Scientist: The target is a response regulator from Hyphomicrobiales, possibly just one domain of it: MTQSVPLLVVEDEALLLLDVQDGLEGAGYAVLGAASGREALALMDIHLDSIRALVTDIDIGSDSITGWDLAQRAREAKPHLPVIYMTGASADQWTSRGVPHSVLLHKPFASAQLITAVSQLLNSSTDIAAGPGTE

The starting antibody Fv, numbered sequentially along each chain, is: VH: QVQLKQSDAELVKPGASVKISCKASGYKFTGVLSHWVKQKPEQGLDWIGYIYPEDDEPKYNEKFKDKVTLTADKSSSTASMHLNSLTSEDSAVYFCKRRQNMKVYWGQGTTLTVSS VL: DILMTQSHKFMSTSVGDRVSITCKASQDVYIFLAWYQQKPGRSPKVLIYSASKRPTGVPDRFTGSGSGTDFTLTISNVQSEDLTDYFCQQSKGNLQTFGVGTKLELK

The two are predicted to dock like this:
Amino acid sequence: MTQSVPLLVVEDEALLLLDVQDGLEGAGYAVLGAASGREALALMDIHLDSIRALVTDIDIGSDSITGWDLAQRAREAKPHLPVIYMTGASADQWTSRGVPHSVLLHKPFASAQLITAVSQLLNSSTDIAAGPGTE
Amino acid sequence: QVQLKQSDAELVKPGASVKISCKASGYKFTGVLSHWVKQKPEQGLDWIGYIYPEDDEPKYNEKFKDKVTLTADKSSSTASMHLNSLTSEDSAVYFCKRRQNMKVYWGQGTTLTVSS
Amino acid sequence: DILMTQSHKFMSTSVGDRVSITCKASQDVYIFLAWYQQKPGRSPKVLIYSASKRPTGVPDRFTGSGSGTDFTLTISNVQSEDLTDYFCQQSKGNLQTFGVGTKLELK
């Protein structure tokens, strides 16, 4: 089985979702894209056992489901699932609300930053800059 | 034990409306989507849509948008599907489906027969 | 919408045989495909998810293969309880879609 590593990417800004998806697919990942928290939950209902990482915006438009909620849901089923949060705001809440061993990327970021973060988390379940509060 | 119990089979006349319910027990009802699927004999399965109980704002497959209304009642842990203006093409088995952790649960199915 | 095509509505086989059921997607769904088994009067049961992974409790005679647009469910050493309906489902797109199914029958 030499299939691509599956990722779930959640981003309500359509052009950014396409850009992130294109970058990760170009790096060789299989990407499930969701444009809302509810779409992300629907994809998780089917794919959570196969997804190797969650990349999520924290504030997902007007949806009542946030990236915090998605990450918590995913970690209840897969306690070590790599999580990358994307934010355009300050990281104040990440220290308390971010799941352990997650990574925070501040928008705007280069595709290479995201690809590197994903690769590093996938290569080590404990190697990422432990805990919230970076980048 | 996690269970999804659907309402009993319905025999209805064309033009009527029907409500099919799906009661969840043995796990958290809130924070979980309830999906609905239609199965006609020899035509396979059609995904109808889902509802998220916290928002009570369903998502529909476009082909069902004018036929189906999905609701959720947190106090009774019940998701419901209302079908309007029934025709013989609505005769099918309807399933609800929910995920808890790594397992997906299906209701037992509700057979709807629309007979003139 | 992503259309899922199962080219054979019916397939005949014998107990002990090896049979392969195919499913084709109208667009690349990568590995985001599941196979279901459904016995008469029962709800569907997941046999394969993510194209090739088998849930706990599913016998290893069921194997899934393929990616992209072409997928195969293979049943080795067919048992009498395997003579039922099989269908695929993609979930790469926003709208989940299913194949119409393949009924496996005794030759």
């Amino acid at each position: 089985m030499t299939q691509s590593v599956p990722l779930l990417v959640v981003e309500d800004e359509a052009l950014l979702l396409l850009d992130v998806q294109d970058g990760l697919e170009g790096a060789g990942y299989a990407v499930l894209g969701a444009a809302s928290g509810r779409e992300a939950l629907a994809l998780m209902d089917i794919h959570l056992d196969s997804i190797r990482a969650l990349v999520t915006d924290i504030d997902i438009g007007s949806d009542s489901i946030t990236g915090w909620d998605l990450a918590q849901r995913a970690r209840e089923a897969k306690p070590h699932l790599p999580v990358i949060y994307m934010t355009g705001a300050s990281a104040d809440q990440w220290t308390s609300r971010g799941v352990p061993h997650s990574v925070l990327l501040h928008k705007p970021f280069a595709s290479a930053q995201l690809i590197t973060a994903v690769s590093q988390l996938l290569n080590s379940s404990t190697d990422i800059a432990a805990g919230p509060g970076t980048e | 034990q996690v269970q999804l119990k659907q309402s009993d089979a319905e025999l209805v006349k064309p033009g009527a409306s029907v409500k099919i319910s799906c009661k969840a027990s043995g796990y958290k009802f809130t924070g979980v989507l309830s999906h609905w699927v239609k199965q006609k004999p020899e035509q396979g399965l059609d995904w109808i849509g889902y509802i998220y109980p916290e928002d009570d704002e369903p998502k529909y497959n476009e082909k069902f948008k004018d036929k189906v209304t999905l609701t959720a009642d947190k106090s009774s842990s019940t998701a419901s599907m209302h079908l309007n203006s029934l025709t013989s093409e609505d005769s099918a088995v309807y399933f609800c489906k929910r995920r808890q952790n790594m397992k997906v649960y299906w209701g037992q199915g509700t057979t709807l027969t629309v007979s003139s | 919408d992503i259309l899922m095509t199962q080219s054979h509505k019916f397939m005949s086989t014998s107990v002990g045989d090896r049979v392969s059921i195919t499913c084709k997607a109208s667009q690349d769904v990568y590995i985001f495909l599941a196979w279901y088994q459904q016995k008469p009067g029962r709800s569907p049961k997941v046999l394969i998810y993510s194209a090739s992974k088998r849930p706990t409790g599913v016998p290893d005679r069921f194997t899934g293969s393929g990616s992209g647009t072409d997928f195969t469910l293979t049943i080795s050493n067919v048992q009498s309880e395997d003579l039922t309906d099989y269908f695929c489902q993609q979930s790469k797109g926003n709208l989940q879609t299913f194949g119409v199914g393949t009924k496996l029958e005794l030759k």

Colleague: All structures and binding effects here are model predictions, not experimental findings.

Scientist: Can I order light-chain F32N without worrying about losing binding?

Colleague: No, predicted binding drops sharply. Phe32, in CDR-L1, lies against the target's Pro6, Ala30, Val31, Leu32 and His47. With asparagine, no reliable complex emerges, probably because nothing makes up for losing the ring on this largely nonpolar patch.

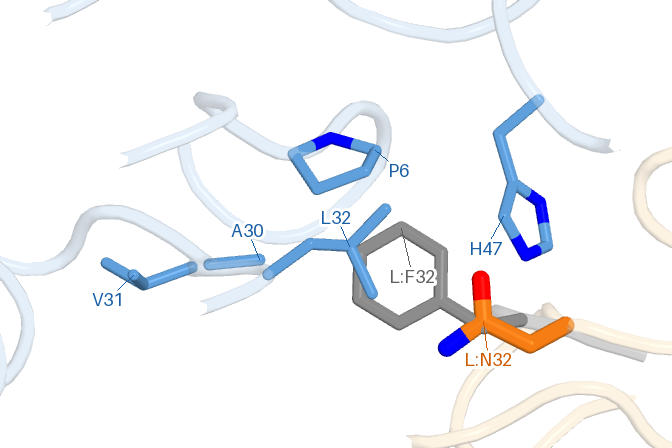
Light-chain F32N near target Pro6, Leu32 and His47, with the old side chain gray, the new one orange and target residues blue. The close-ups each come from a single predicted structure, whose polar contacts are dashed; a bond that most other predictions lack is treated as absent in the text.

Scientist: Is heavy-chain V32W + light-chain F32D + light-chain S91Y tighter or looser than the baseline?

Colleague: Neither; predicted affinity about matches, so the baseline stays. Light-chain Asp32 keeps only the target's His47, but the pose shifts. Light-chain Tyr91 rests on target Ile46 and His47, and heavy-chain Trp32 on target Asp45 and Arg73. The new rings may offset the lost one.

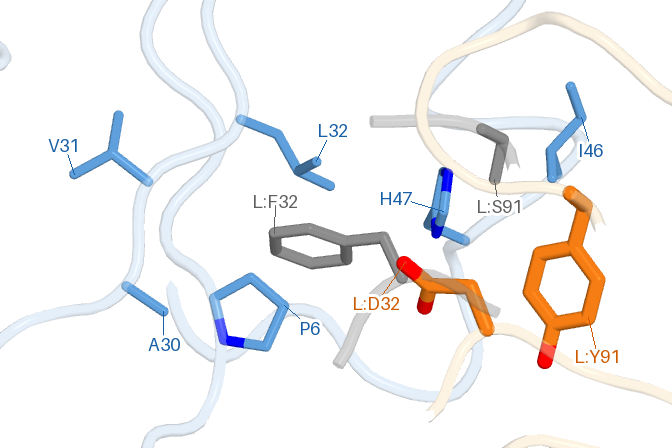
Light-chain F32D + S91Y near target Leu32, Ile46 and His47.

Scientist: Is binding lower or higher after heavy-chain Y52R?

Colleague: Much lower, the model predicts. Tyr52, in CDR-H2, contacts the target's Arg38, Leu41 and Ile65. Arginine gives no dependable pose; its charge plausibly suits neither those greasy side chains nor another arginine.

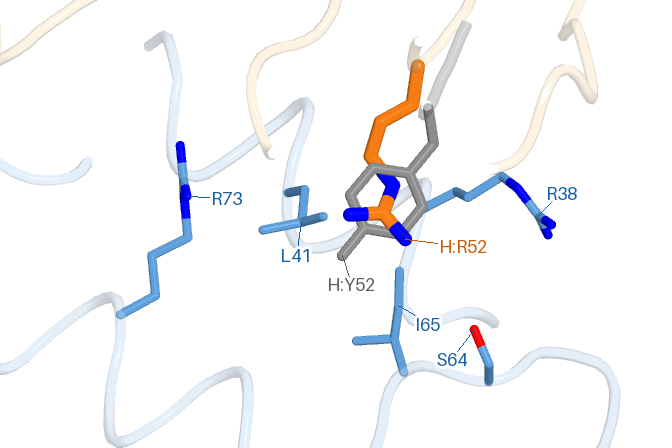
Heavy-chain Y52R near target Arg38, Leu41 and Ile65.

Scientist: Can I safely order heavy-chain E57W?

Colleague: Yes, predicted binding holds steady, though the baseline keeps Glu57. Its salt bridge and backbone hydrogen bond with the target's Arg38 give way to a ring lying against that arginine, so the charge pair seems dispensable.

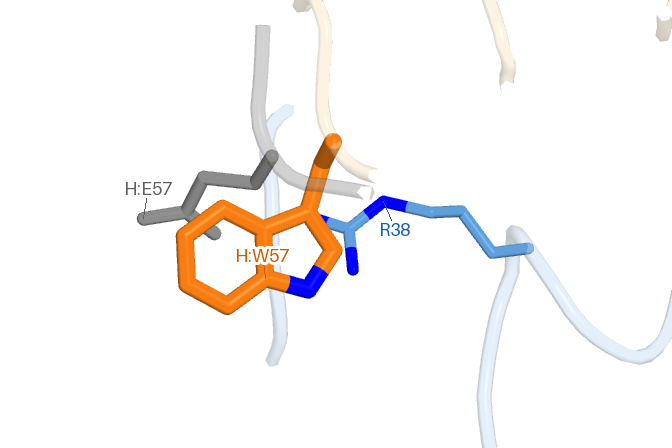
Heavy-chain E57W beside target Arg38.

Scientist: Does heavy-chain Y50V bind more tightly or more loosely?

Colleague: Far more loosely, by prediction. Tyr50, in CDR-H2, covers the target's helix at Arg38 and Ala42. Valine yields no trustworthy pose and may simply be too short to reach.

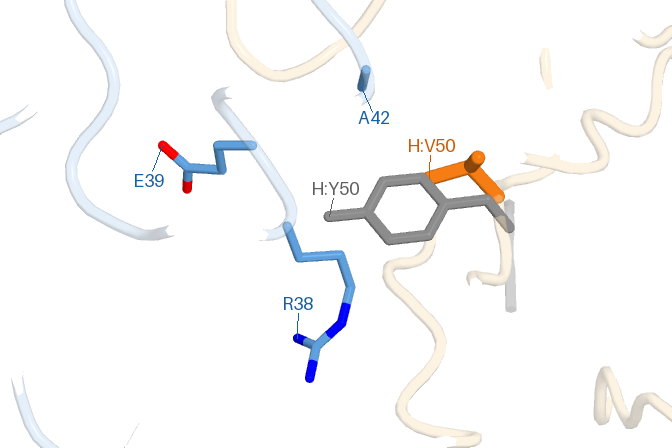
Heavy-chain Y50V near target Arg38 and Ala42.

Scientist: Does heavy-chain D55S lower or raise binding?

Colleague: Predicted binding is lower. Asp55 hydrogen-bonds to the target's Ser64 but sits near the like-charged Asp63. Serine removes that repulsion, yet leaves the pose uncertain, so the carboxylate may contribute more than it costs.

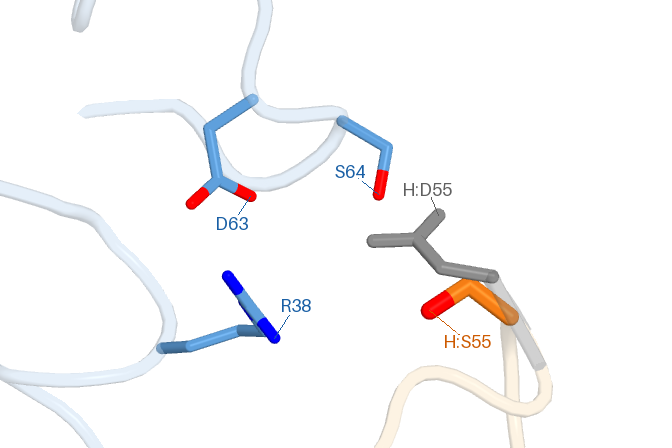
Heavy-chain D55S near target Arg38, Asp63 and Ser64.

Scientist: Could I order heavy-chain L33Y + heavy-chain D55T + light-chain Q96D without losing binding?

Colleague: No, expect a large drop. In the baseline, heavy-chain Leu33 touches target Leu41 and Ala42, heavy-chain Asp55 bonds to target Ser64, and light-chain Gln96 meets target Ile46. This design has no convincing pose, and the edits' effects can't be separated.

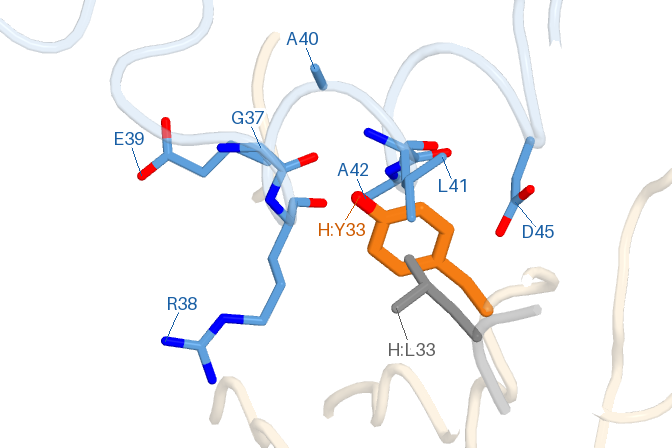
Heavy-chain L33Y near target Leu41, Ala42 and Asp45, with the variant laid onto the earlier design's pose.

Scientist: Relative to the baseline, is light-chain Y30Q tighter or looser?

Colleague: Much tighter in the prediction, and it becomes the baseline. Tyr30, in CDR-L1, hydrogen-bonds to the target's Glu25 and leans on Ala30. Glutamine keeps that bond and adds one to the backbone of target Val31; a flexible amide likely suits this strand's polar backbone. Light-chain Ser50 and Ser52 also gain bonds to target Gln3.

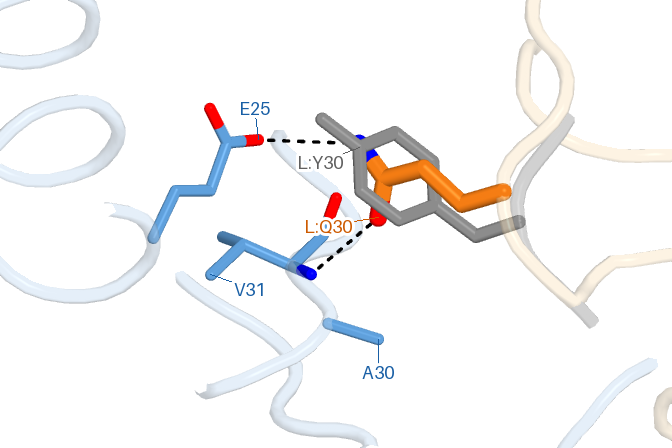
Light-chain Y30Q near target Glu25, Ala30 and Val31.

Scientist: Is binding lower or higher with heavy-chain Y52F?

Colleague: Higher, as modelled, so the baseline takes it on. The ring stays on the target's Leu41 and leaves Ile65, while heavy-chain Glu54 gains a salt bridge to target Arg73. The hydroxyl has no modelled hydrogen bond to the target, so removing it may suit this nonpolar spot.

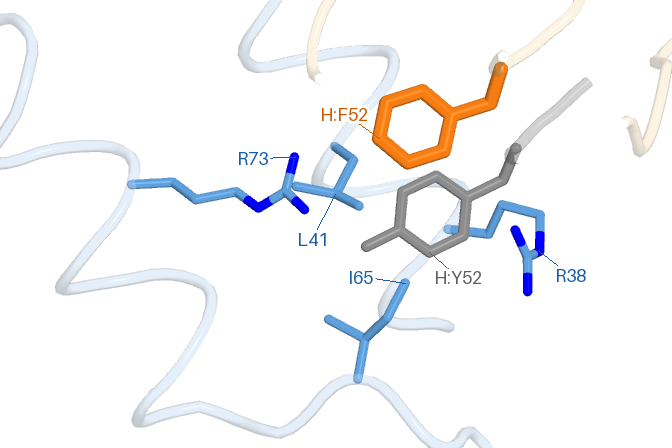
Heavy-chain Y52F near target Leu41, Ile65 and Arg73.

Scientist: Can I order heavy-chain T30K + heavy-chain G31Y + light-chain I31P without worry?

Colleague: No, computed binding falls steeply. Heavy-chain Lys30, like the threonine, finds no lasting partner, and heavy-chain Tyr31 only grazes the target around Arg73. Light-chain Pro31 keeps target Ala30 but loses Pro6, and heavy-chain Glu54 loses its salt bridge. No edit can be singled out.

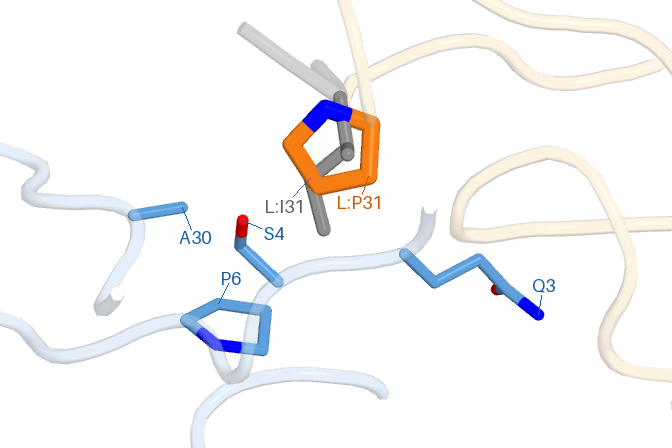
Light-chain I31P near target Pro6 and Ala30.

Scientist: Is heavy-chain L33Y + light-chain I31T + light-chain K92R a tighter or looser binder?

Colleague: It's predicted to be far looser. Heavy-chain Tyr33 adds a hydrogen bond to the target's Arg38 backbone, and light-chain Arg92 a salt bridge to target Glu25. But light-chain Thr31 largely lets go of target Pro6 and Ala30, and heavy-chain Phe52 leaves target Leu41. Lost packing may outweigh the new polar bonds.

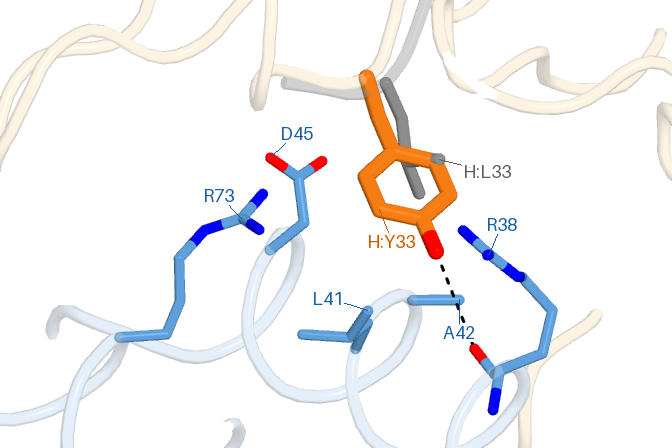
Heavy-chain L33Y near target Arg38, Leu41, Ala42 and Asp45.

Scientist: Does binding go down or up after heavy-chain N101G + heavy-chain M102L + light-chain N94L?

Colleague: Up, according to the model, and all three join the baseline. In CDR-H3, Gly101 still only brushes the target's Leu48, and Leu102 keeps methionine's contacts with target Leu48 and Asp49. In CDR-L3, Leu94 settles onto target Glu39, Ala42 and Leu43, which asparagine merely skims. Covering that helix face could help, but no design isolates it.

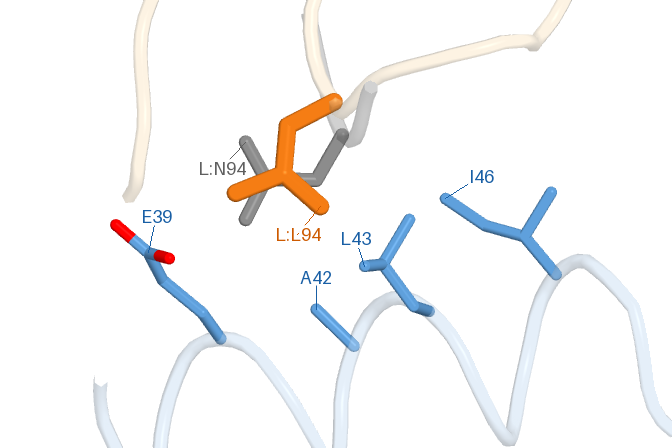
Light-chain N94L near target Glu39, Ala42 and Leu43.

Scientist: Is light-chain P55K safe to order?

Colleague: Yes, binding is expected to hold, and the baseline is unchanged. Pro55, in CDR-L2, has no steady partner. Lysine forms a salt bridge with the target's Asp49, but heavy-chain Leu102 loses its contact there, perhaps an even trade.

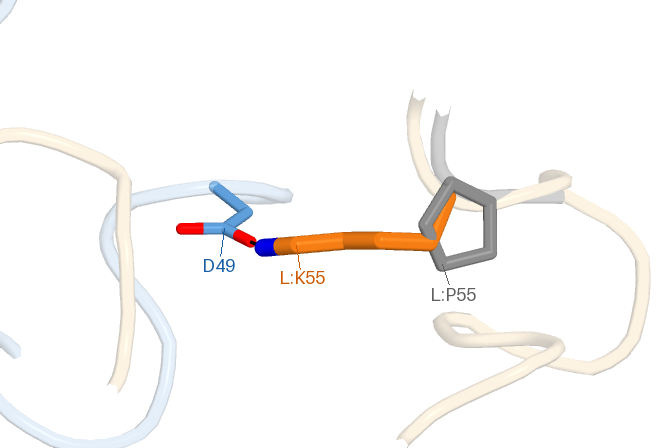
Light-chain P55K beside target Asp49.

Scientist: Tighter or looser for heavy-chain F52W + light-chain I31S + light-chain G93P?

Colleague: Looser, the prediction says. Heavy-chain Trp52 keeps the target's Leu41 but loses Ala42. Light-chain Ser31 gives up target Pro6 and scarcely reaches Ala30, and light-chain Pro93 loses glycine's faint touch on target Leu43. Any of these might contribute.

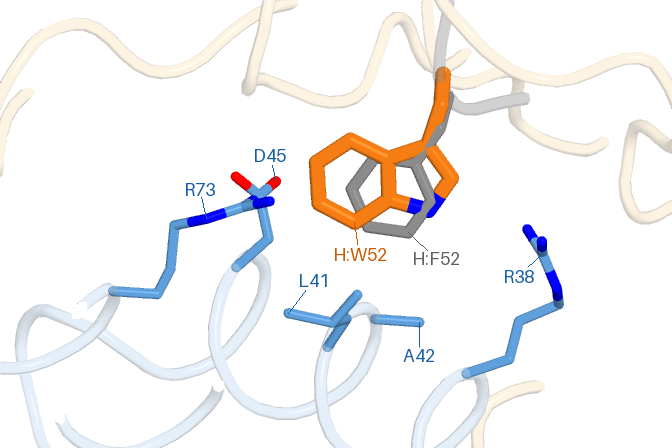
Heavy-chain F52W near target Leu41 and Ala42.

Scientist: Is binding lower or higher after light-chain I31P alone?

Colleague: Predicted binding is lower. Proline keeps the target's Pro6 and Ala30 and adds Gln3. However, light-chain Gln30 loses its backbone bond to target Val31, and light-chain Phe32 its contact with that residue. Proline's rigid backbone may unsettle CDR-L1.

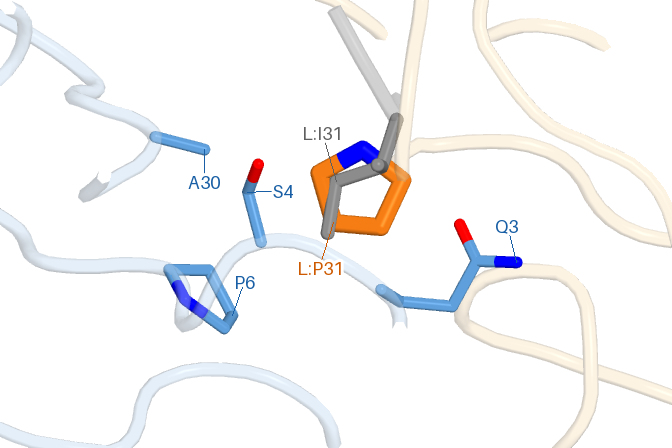
Light-chain I31P near target Gln3, Pro6 and Ala30.

Scientist: Can I order light-chain K92R alone without losing binding?

Colleague: Yes, modelled binding is about level, so the baseline stands. Lys92 just skirts the target's Val31 and Leu32, whereas arginine forms a salt bridge with target Glu25. The contacts don't explain why that brings no gain.

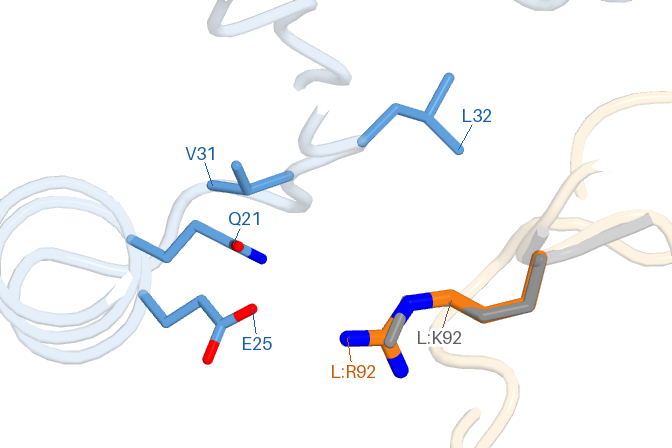
Light-chain K92R near target Glu25, Val31 and Leu32.

Scientist: Which design is best overall?

Colleague: The baseline with heavy-chain Y52F + N101G + M102L and light-chain Y30Q + N94L, predicted to bind far better than the start. Its sequence is: VH: QVQLKQSDAELVKPGASVKISCKASGYKFTGVLSHWVKQKPEQGLDWIGYIFPEDDEPKYNEKFKDKVTLTADKSSSTASMHLNSLTSEDSAVYFCKRRQGLKVYWGQGTTLTVSS VL: DILMTQSHKFMSTSVGDRVSITCKASQDVQIFLAWYQQKPGRSPKVLIYSASKRPTGVPDRFTGSGSGTDFTLTISNVQSEDLTDYFCQQSKGLLQTFGVGTKLELK

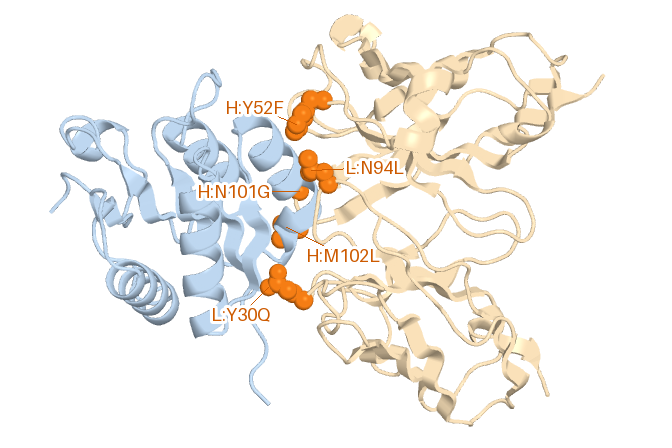
The whole final complex, with the target pale blue, the binder pale orange and side chains that differ from the start as orange spheres.

Scientist: So what does this target want from a binder?

Colleague: The predictions favor nonpolar cover for its helical stretch from Glu39 to Asp49. That comes from heavy-chain Leu33, Tyr50, Phe52 and Leu102 and light-chain Leu94, with hydrogen bonds from heavy-chain Arg99 to the target's backbone. Heavy-chain 50 and 52 appear to need rings, preferably phenylalanine at 52, and heavy-chain 55 does best as aspartate, which pairs with target Arg38 in the final model.

At the target's Pro6 and Ala30 to Leu32, they favor light-chain Gln30 for a backbone hydrogen bond, with Ile31 and Phe32 for packing.

They argue against arginine at heavy-chain 52, valine at heavy-chain 50, proline at light-chain 31, and removing the light-chain Phe32 ring without compensation. Tyrosine at heavy-chain 33 is suspect, though it appears only alongside other edits. Extra salt bridges to target Glu25 or Asp49 bring no predicted gain.